# Mutating a nanobody against an AraC-type DNA-binding protein

The starting design was a 112-residue nanobody set against a mostly helical site on an AraC-type DNA-binding protein from Fodinibius.

Target sequence: MNKQRQLASIGEALSILQDEVCHIITVQYWAQAVGYECSKKFSNVFRNEFGKRPQPVLISFRTRKAIALVRKSNLSNYEIAQKLKLRNEKGLYQFVKEQTGHSPTAIQNMVASDYQRLQKRLCNKISE

Starting nanobody: EVQLVESGGGLVQAGGSLRLSCVASGITSNIDIMAWYRQPPGNERDWVATIFDDITFYADSVKGRFTVSRDNAKNTLYLQMNSLEPEDTATYYCWDFDADIWGQGTLVTVSS

In silico complex, binder last:
Amino acid sequence: MNKQRQLASIGEALSILQDEVCHIITVQYWAQAVGYECSKKFSNVFRNEFGKRPQPVLISFRTRKAIALVRKSNLSNYEIAQKLKLRNEKGLYQFVKEQTGHSPTAIQNMVASDYQRLQKRLCNKISE
Amino acid sequence: EVQLVESGGGLVQAGGSLRLSCVASGITSNIDIMAWYRQPPGNERDWVATIFDDITFYADSVKGRFTVSRDNAKNTLYLQMNSLEPEDTATYYCWDFDADIWGQGTLVTVSS
């Protein structure tokens, strides 16, 4: 019998996201993975502990995983979309373009210094 | 190619301190999301701490005793470990989120 109701285990939230970034697509899924029944309660506890809302953190991790896969994997855009639980290649395009301002093709072809600046900008987006 | 090399492990008495280093090579400014994990002998690897830009997160078991920091000029992540306990005995690994790579680890042994 296993009840993973980790209402007080907020300290593991980030490690769980790090390990499961491709599968945790919403704050609700993140809350459930940590053991919270209610995403609102998870979000409140997360914010009290870390001073950040969970949604911007989640999006930053997913965005960074997406651009890393686009840039360095042998996967097609279709396969990357499937891995990240995005609807299709168009979904990947829309997600990457919205979050970074660049298409997947632009990211793939970006010179290293510009790519590094992009990565830094994505971290800064979670500053409140 | 990206490589991570940990160092600074060793034997220390309970209550003592140790500072681990993780040097990233082959990557410029990609230490923005990095973590420390540890694997106690005969056990699963456990998360210890993460640095995410200027934000740091710690496992409950090390909060208040361990501090992660980074020196971007040296592409080096640090783990300062204070008030060490025998339960902290493990091989410590650094991990880079963007590249999804691990170092080879550095052994920390805390004697009672």
């Amino acid at each position: 019998m296993n009840k993973q109701r980790q209402l007080a285990s907020i300290g593991e939230a980030l490690s769980i996201l790090q390990d499961e970034v491709c599968h945790i697509i919403t704050v609700q899924y993140w809350a459930q993975a940590v053991g919270y029944e209610c995403s609102k309660k998870f979000s409140n506890v997360f914010r009290n502990e870390f001073g950040k809302r969970p949604q911007p953190v989640l999006i930053s991790f997913r965005t960074r995983k997406a651009i890393a896969l686009v840039r360095k994997s042998n996967l097609s855009n279709y396969e990357i979309a499937q891995k990240l639980k995005l609807r299709n290649e168009k979904g990947l395009y829309q997600f990457v373009k919205e979050q970074t301002g660049h298409s997947p093709t632009a990211i793939q072809n970006m010179v290293a210094s510009d790519y590094q600046r992009l990565q830094k900008r994505l971290c800064n987006k979670i500053s409140e | 190619e990206v490589q991570l090399v940990e160092s600074g492990g060793g034997l220390v008495q309970a209550g003592g301190s140790l500072r681990l280093s993780c040097v990233a090579s082959g990557i410029t400014s990609n230490i923005d999301i990095m973590a420390w994990y540890r694997q106690p002998p005969g056990n699963e690897r456990d998360w210890v701490a993460t640095i995410f830009d200027d934000i740091t997160f710690y496992a409950d078991s090390v909060k208040g005793r361990f501090t992660v920091s980074r020196d971007n000029a040296k592409n080096t992540l640090y783990l300062q470990m204070n008030s060490l306990e025998p339960e902290d005995t493990a091989t410590y690994y650094c991990w880079d989120f963007d590249a999804d790579i691990w170092g080879q680890g550095t052994l920390v042994t805390v004697s009672s």

Numbering is sequential along each chain, without an antibody scheme. All structures and binding outcomes here came from computational prediction, with nothing measured.

The nanobody's framework lay along the target helix carrying Ser15, Gln18 and Asp19. CDR2 covered target Leu14, Phe50 and Ile126, all three CDRs met around target Phe61, and CDR3 reached target Arg64 and Lys65. Each round mutated the template, meaning the best design up to then.

## Round 1: Y58L

On a quick pass, Y58L looked neutral for predicted binding. Tyr58 in CDR2 only grazed target Gly11, and leucine did likewise, so there was probably little to lose. The template kept tyrosine.

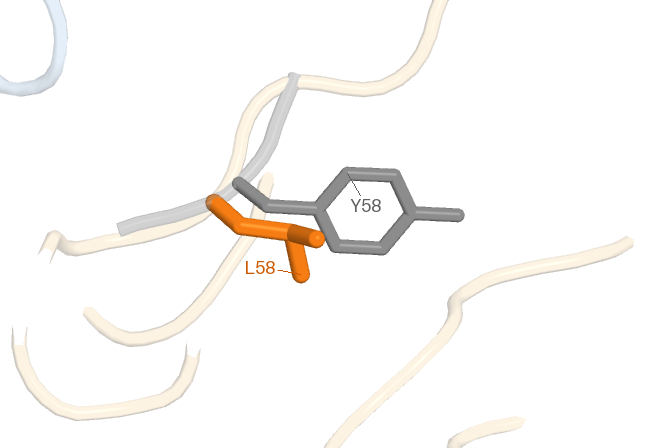
Y58L, with no target residue near enough to draw; close-ups show old side chains in gray, new ones in orange and target residues in blue. Each close-up shows one of several predicted models, with close polar atoms joined by dashes; the text goes by what most predictions agree on, which may be fewer bonds.

## Round 2: D100W

The D100W variant was predicted to bind far less tightly and was dropped. Asp100 in CDR3 had only brushed target Lys65, and the mutant could not be placed reliably. Added bulk or lost charge may have mattered, but the contacts don't say.

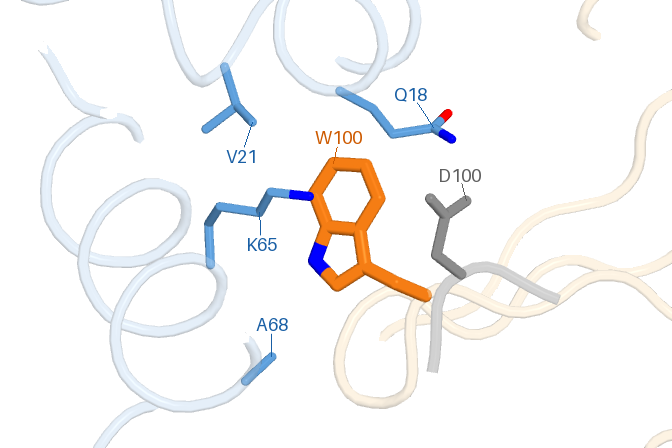
D100W with target Gln18, Val21, Lys65 and Ala68.

## Round 3: I33V

I33V was flagged as a predicted affinity gain and became the template. Ile33 in CDR1 had rested against target Phe61, Arg64 and Cys123, and the shorter valine gave up Cys123. Meanwhile, nanobody Thr28 reached target Ala112, and Ser29 and Asn30 hydrogen-bonded to target Gln116 and Gln119. Losing a methyl group may have let the loop settle closer.

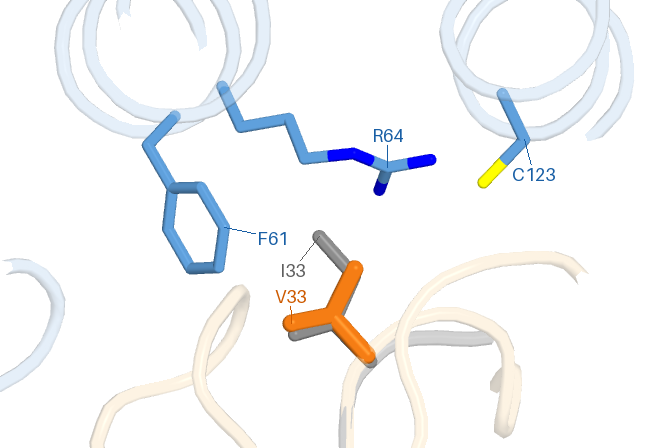
I33V with target Phe61, Arg64 and Cys123.

## Round 4: N30D

N30D seemed to hurt modelled binding and was rejected. Asn30 in CDR1 had hydrogen-bonded to target Gln119, whereas aspartate found no lasting partner, and the new contacts of nanobody Thr28 and Ser29 vanished. Asparagine can donate a hydrogen bond that a carboxylate cannot, which may be the difference.

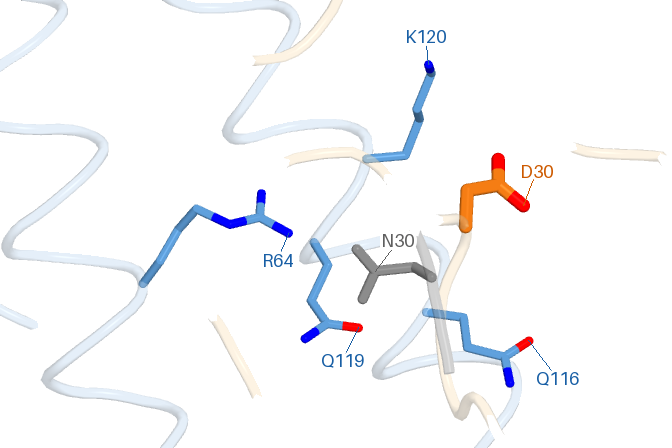
N30D with target Arg64, Gln116, Gln119 and Lys120.

## Round 5: T28E+I55F+A99D

The T28E+I55F+A99D variant was predicted to bind more tightly and became the template. In CDR1, Glu28 kept threonine's contact with target Ala112, adding a salt bridge to Arg71 and a backbone hydrogen bond with Lys72. In CDR3, Asp99 replaced alanine's backbone hydrogen bond to target Lys72 with a salt bridge. In CDR2, Phe55 extended beyond target Lys52 to Leu14 and Phe50.

Acids suit that basic edge, and a ring suits the hydrophobic patch, but the credit could not be divided.

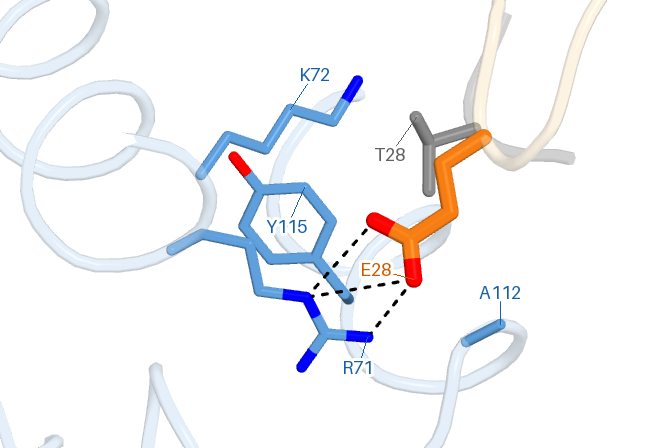
T28E with target Arg71, Lys72, Ala112 and Tyr115.

## Round 6: N30D

On the updated template, N30D registered as a predicted affinity loss and was discarded. Asn30 now hydrogen-bonded to both Arg64 and Gln119 of the target, and aspartate held neither. A nearby arginine evidently did not guarantee a salt bridge.

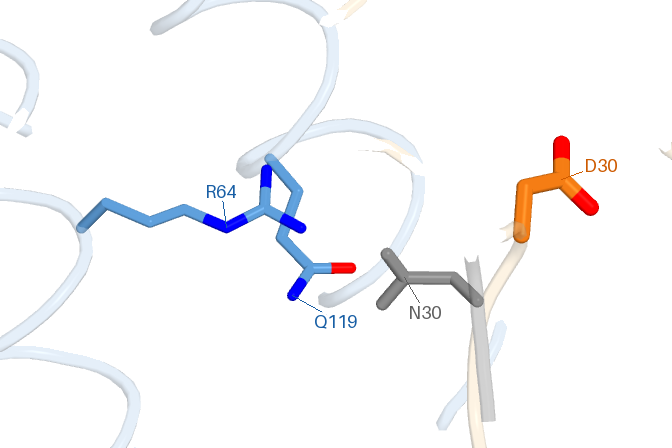
N30D with target Arg64 and Gln119.

## Round 7: F57L

F57L appeared to weaken predicted binding, so phenylalanine stayed. Leucine kept this CDR2 position's contact with target Leu14 and even added Phe50, but nanobody Asn30 and Phe97 lost hydrogen bonds to target Arg64 and Lys65. The local contacts don't explain the loss, though a flat ring may seat the nanobody better.

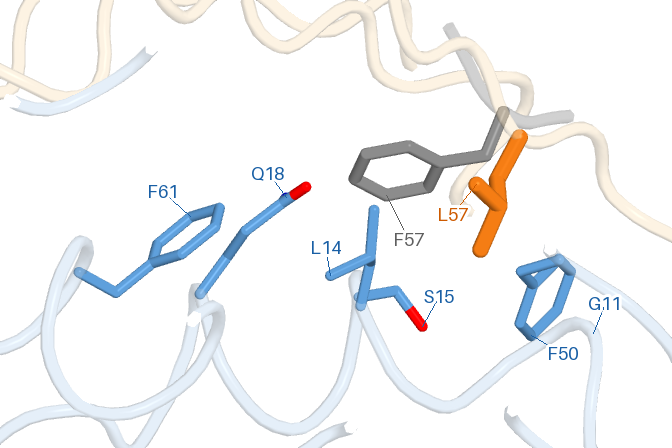
F57L with target Gly11, Leu14, Ser15, Gln18, Phe50 and Phe61.

## Round 8: D53G

The D53G variant was computed to bind more tightly and became the template. Asp53 in CDR2 had a salt bridge to target Lys120 and leaned on Cys123, while glycine merely skimmed Cys123. However, nanobody Arg70 no longer sat close to the like-charged Lys120, and framework Trp47 reached target Leu14. Reduced repulsion or a freer loop may have outweighed the lost bridge.

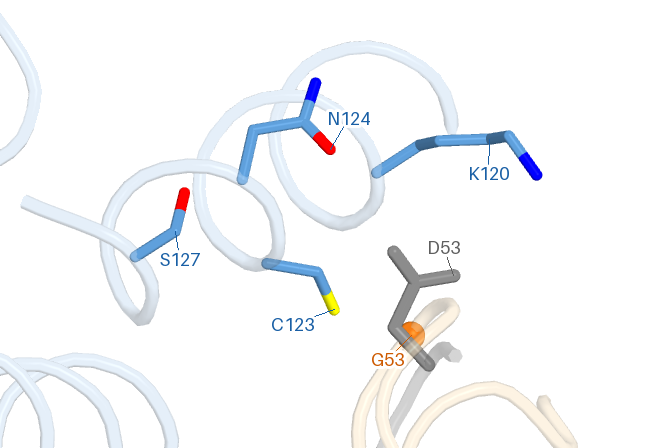
D53G with target Lys120, Cys123, Asn124 and Ser127.

## Round 9: S29P+V33L+F52Y

S29P+V33L+F52Y came up as a likely no-op for predicted affinity and was not kept. In CDR1, Pro29, like serine, had no consistent partner, and Leu33 added target Phe61 to Arg64. In CDR2, Tyr52 retained phenylalanine's packing against target Phe61, Arg64, Cys123 and Ile126 and hydrogen-bonded to Ser60. Lost packing at nanobody Trp47 and Phe57 may have offset these additions.

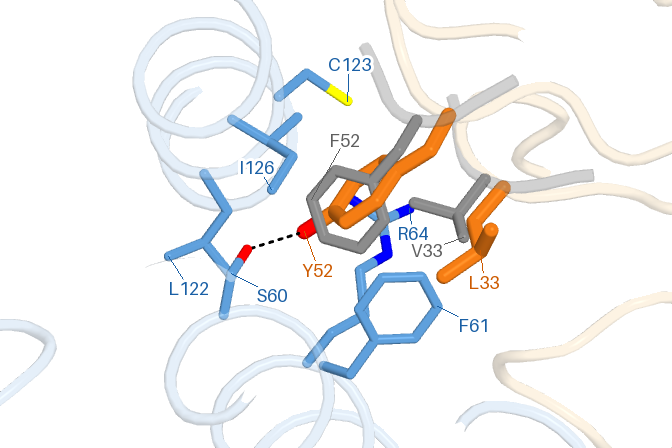
F52Y and V33L with target Ser60, Phe61, Arg64, Leu122, Cys123 and Ile126.

## Round 10: F57Q

F57Q seemed to hurt computed binding and was dropped. Phe57 had been lying against target Leu14, Phe50 and Ile126. Glutamine hydrogen-bonded to the target backbone at Ile10 and Leu14 but lost Ile126. As with leucine, the ring's absence looked costly, and polar bonds apparently did not compensate.

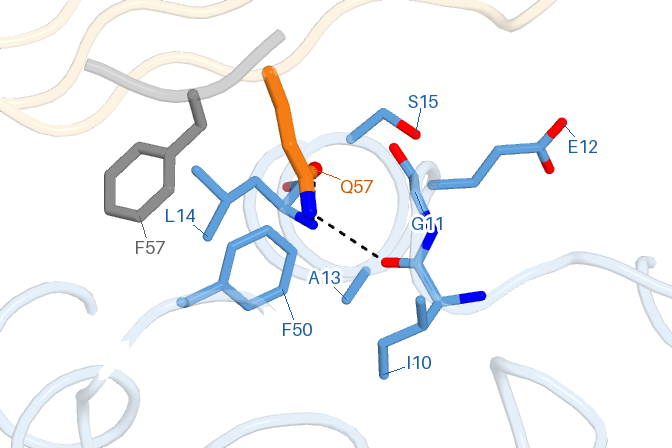
F57Q with target Ile10, Gly11, Leu14, Ser15 and Phe50, among others.

## Round 11: F55Y

The F55Y variant was predicted to bind about as tightly as the template, which stood. Tyrosine preserved the ring's contacts with target Lys52, Ile126 and Ser127 and added a hydrogen bond to Ser127. That bond may simply have replaced one with water.

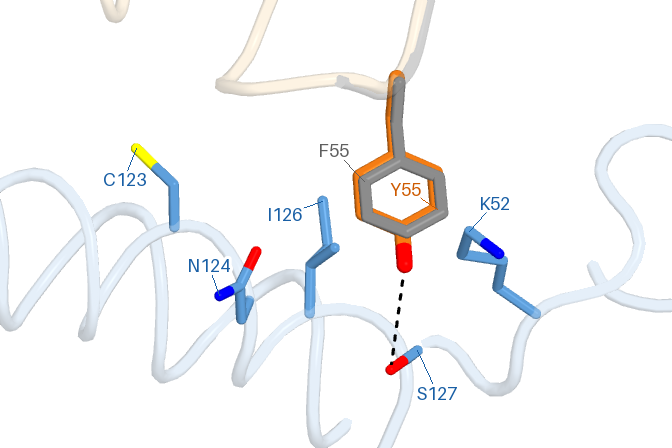
F55Y with target Lys52, Cys123, Asn124, Ile126 and Ser127.

## Round 12: V33P

V33P drew a flag for a predicted affinity loss and was rejected. Valine had pressed against target Arg64, which proline hardly reached. Nanobody Asn30 lost its hydrogen bond to that arginine, and Asp32 traded its salt bridge for a backbone hydrogen bond. Proline's constrained backbone probably reshaped CDR1.

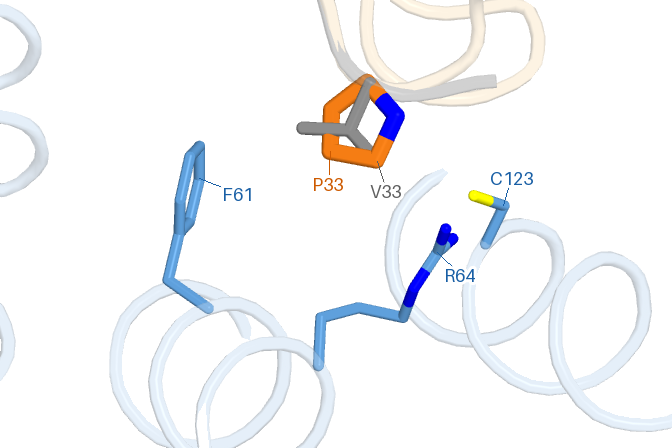
V33P with target Phe61, Arg64 and Cys123.

## Round 13: D32G+F57M+F97S

D32G+F57M+F97S appeared to hurt predicted binding badly and was discarded. Gly32 lost aspartate's salt bridge to target Arg64, and Met57 kept target Leu14 and Phe50 but lost Ile126. Phe97 in CDR3 had nestled among target Gln18, Val21, Phe61, Arg64 and Lys65, whereas serine only grazed Arg64. Removing that central ring was a plausible major cause, although it was never tested alone.

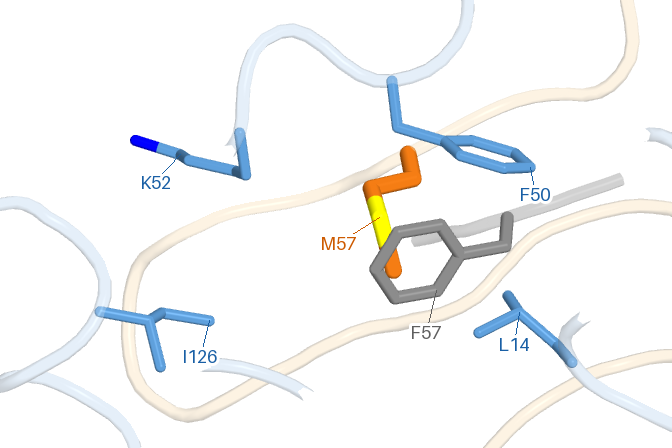
F57M with target Leu14, Phe50, Lys52 and Ile126.

## Round 14: E28L+F52L+W95R

The E28L+F52L+W95R variant was expected to bind less tightly, so the template stayed. Leu28 exchanged the salt bridge to target Arg71 for nonpolar contact with Lys72 and Ala112. Leu52 reached only target Phe61 and Ile126, a fraction of what the ring had covered.

Arg95 in CDR3 kept tryptophan's contact with target Gln18 and gained a salt bridge to Asp19. Yet nanobody Tyr37 lost its hydrogen bonds to both, and Thr50 lost its bond to Gln18. Any of these changes could have contributed.

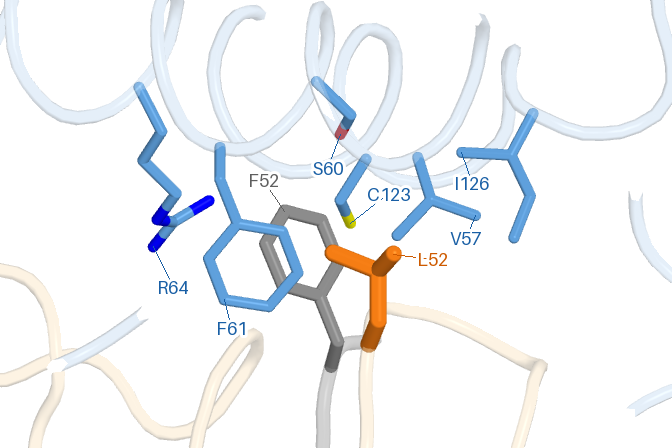
F52L with target Val57, Ser60, Phe61, Arg64, Cys123 and Ile126.

## Round 15: D32P

D32P was flagged as making little difference to predicted affinity and was not adopted. Proline gave up the salt bridge to target Arg64 and the contact with Cys123, and nanobody Asn30 lost its hydrogen bonds. CDR1 seemed to compensate, with Glu28, Ser29 and Ile31 bonding to target Gln116, Gln119 and Arg64, respectively.

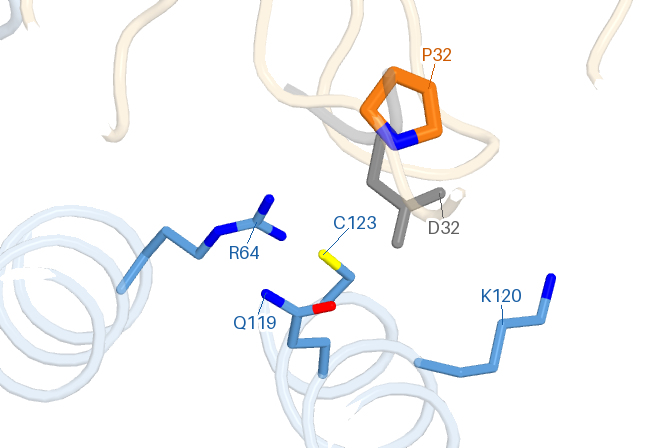
D32P with target Arg64, Gln119, Lys120 and Cys123.

## Round 16: F52W+G53N+D99I

F52W+G53N+D99I seemed neutral for modelled binding, leaving the template unchanged. Trp52 kept most of phenylalanine's contacts, missing target Ser60. Asn53 rested on target Cys123 and hydrogen-bonded to Asn124, while Ile99 still touched target Lys72 without the salt bridge. Either each mutation was tolerated or their effects cancelled.

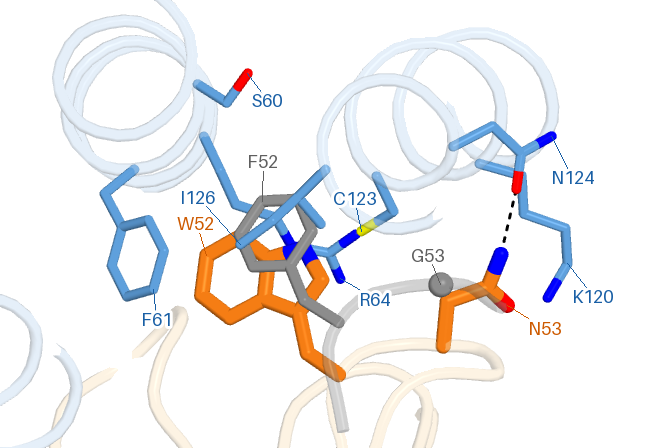
F52W and G53N with target Ser60, Phe61, Arg64, Lys120, Cys123, Asn124 and Ile126.

## Round 17: T50V+F55K+F57M

The T50V+F55K+F57M variant was predicted to bind less tightly and was dropped. In CDR2, Val50 touched target Leu14, Ser15 and Gln18 but lacked threonine's hydroxyl for bonding to Gln18. Lys55 left target Lys52, Ile126 and Ser127 for Phe50, and Met57 gained target Ile10 and Gly11 while losing Ile126. Losing the rings and the hydroxyl together probably loosened the fit.

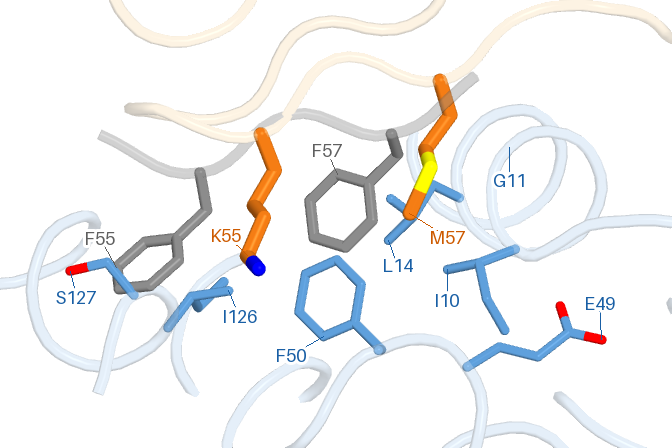
F57M and F55K with target Ile10, Gly11, Leu14, Glu49, Phe50, Ile126 and Ser127.

## Round 18: T50H

T50H was marked as a predicted affinity loss and was rejected. Histidine kept the hydrogen bond to target Gln18 and added contact with Phe61, but nanobody Trp47 and Phe57 lost target Leu14 and Phe50, respectively. Its bulk may have nudged these neighbors away.

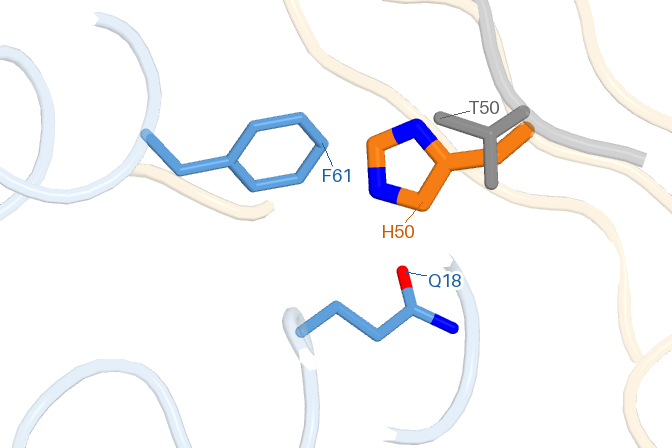
T50H with target Gln18 and Phe61.

## What this target wants from a binder

The best design came from round 8, carried T28E+I33V+D53G+I55F+A99D, and was predicted to bind far better than the start, with a confidently modelled interface.

Final nanobody: EVQLVESGGGLVQAGGSLRLSCVASGIESNIDVMAWYRQPPGNERDWVATIFGDFTFYADSVKGRFTVSRDNAKNTLYLQMNSLEPEDTATYYCWDFDDDIWGQGTLVTVSS

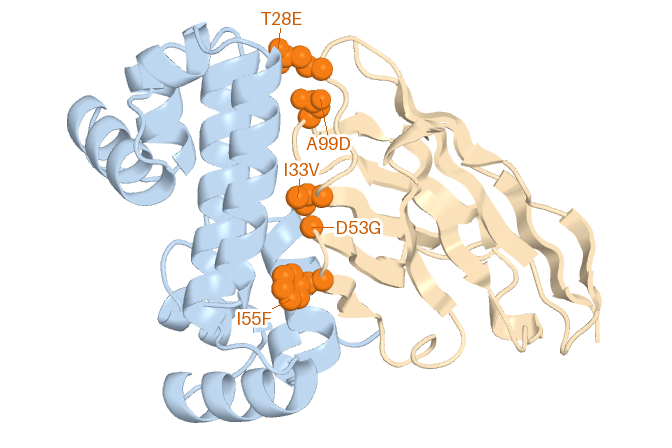
The whole final complex, with the target pale blue, the nanobody pale orange and side chains changed from the start as orange spheres.

The predictions favor an aromatic core, with nanobody Phe52 and Phe97 around target Phe61 and Arg64, and Phe55 and Phe57 toward the target's Leu14, Phe50, Lys52 and Ile126. The case for phenylalanine was clearest at 57. Tyrosine served equally at 55, and other aromatics at 52 were tolerated in combinations.

Around that core, they favor nanobody Tyr37 and a small, polar Thr50 hydrogen-bonding to target Gln18, with Asn30 facing target Arg64 and Gln119. Valine at 33 and glycine at 53 each improved on a larger residue. Acids at 28 and 99 matched target Arg71 and Lys72, though their separate value remained unproven.

The predictions argue against aspartate at 30, proline at 33, histidine at 50, tryptophan at 100 and removing the core rings. Extra hydrogen bonds and salt bridges were unreliable guides, so judge a mutation by its effect on the whole modelled interface.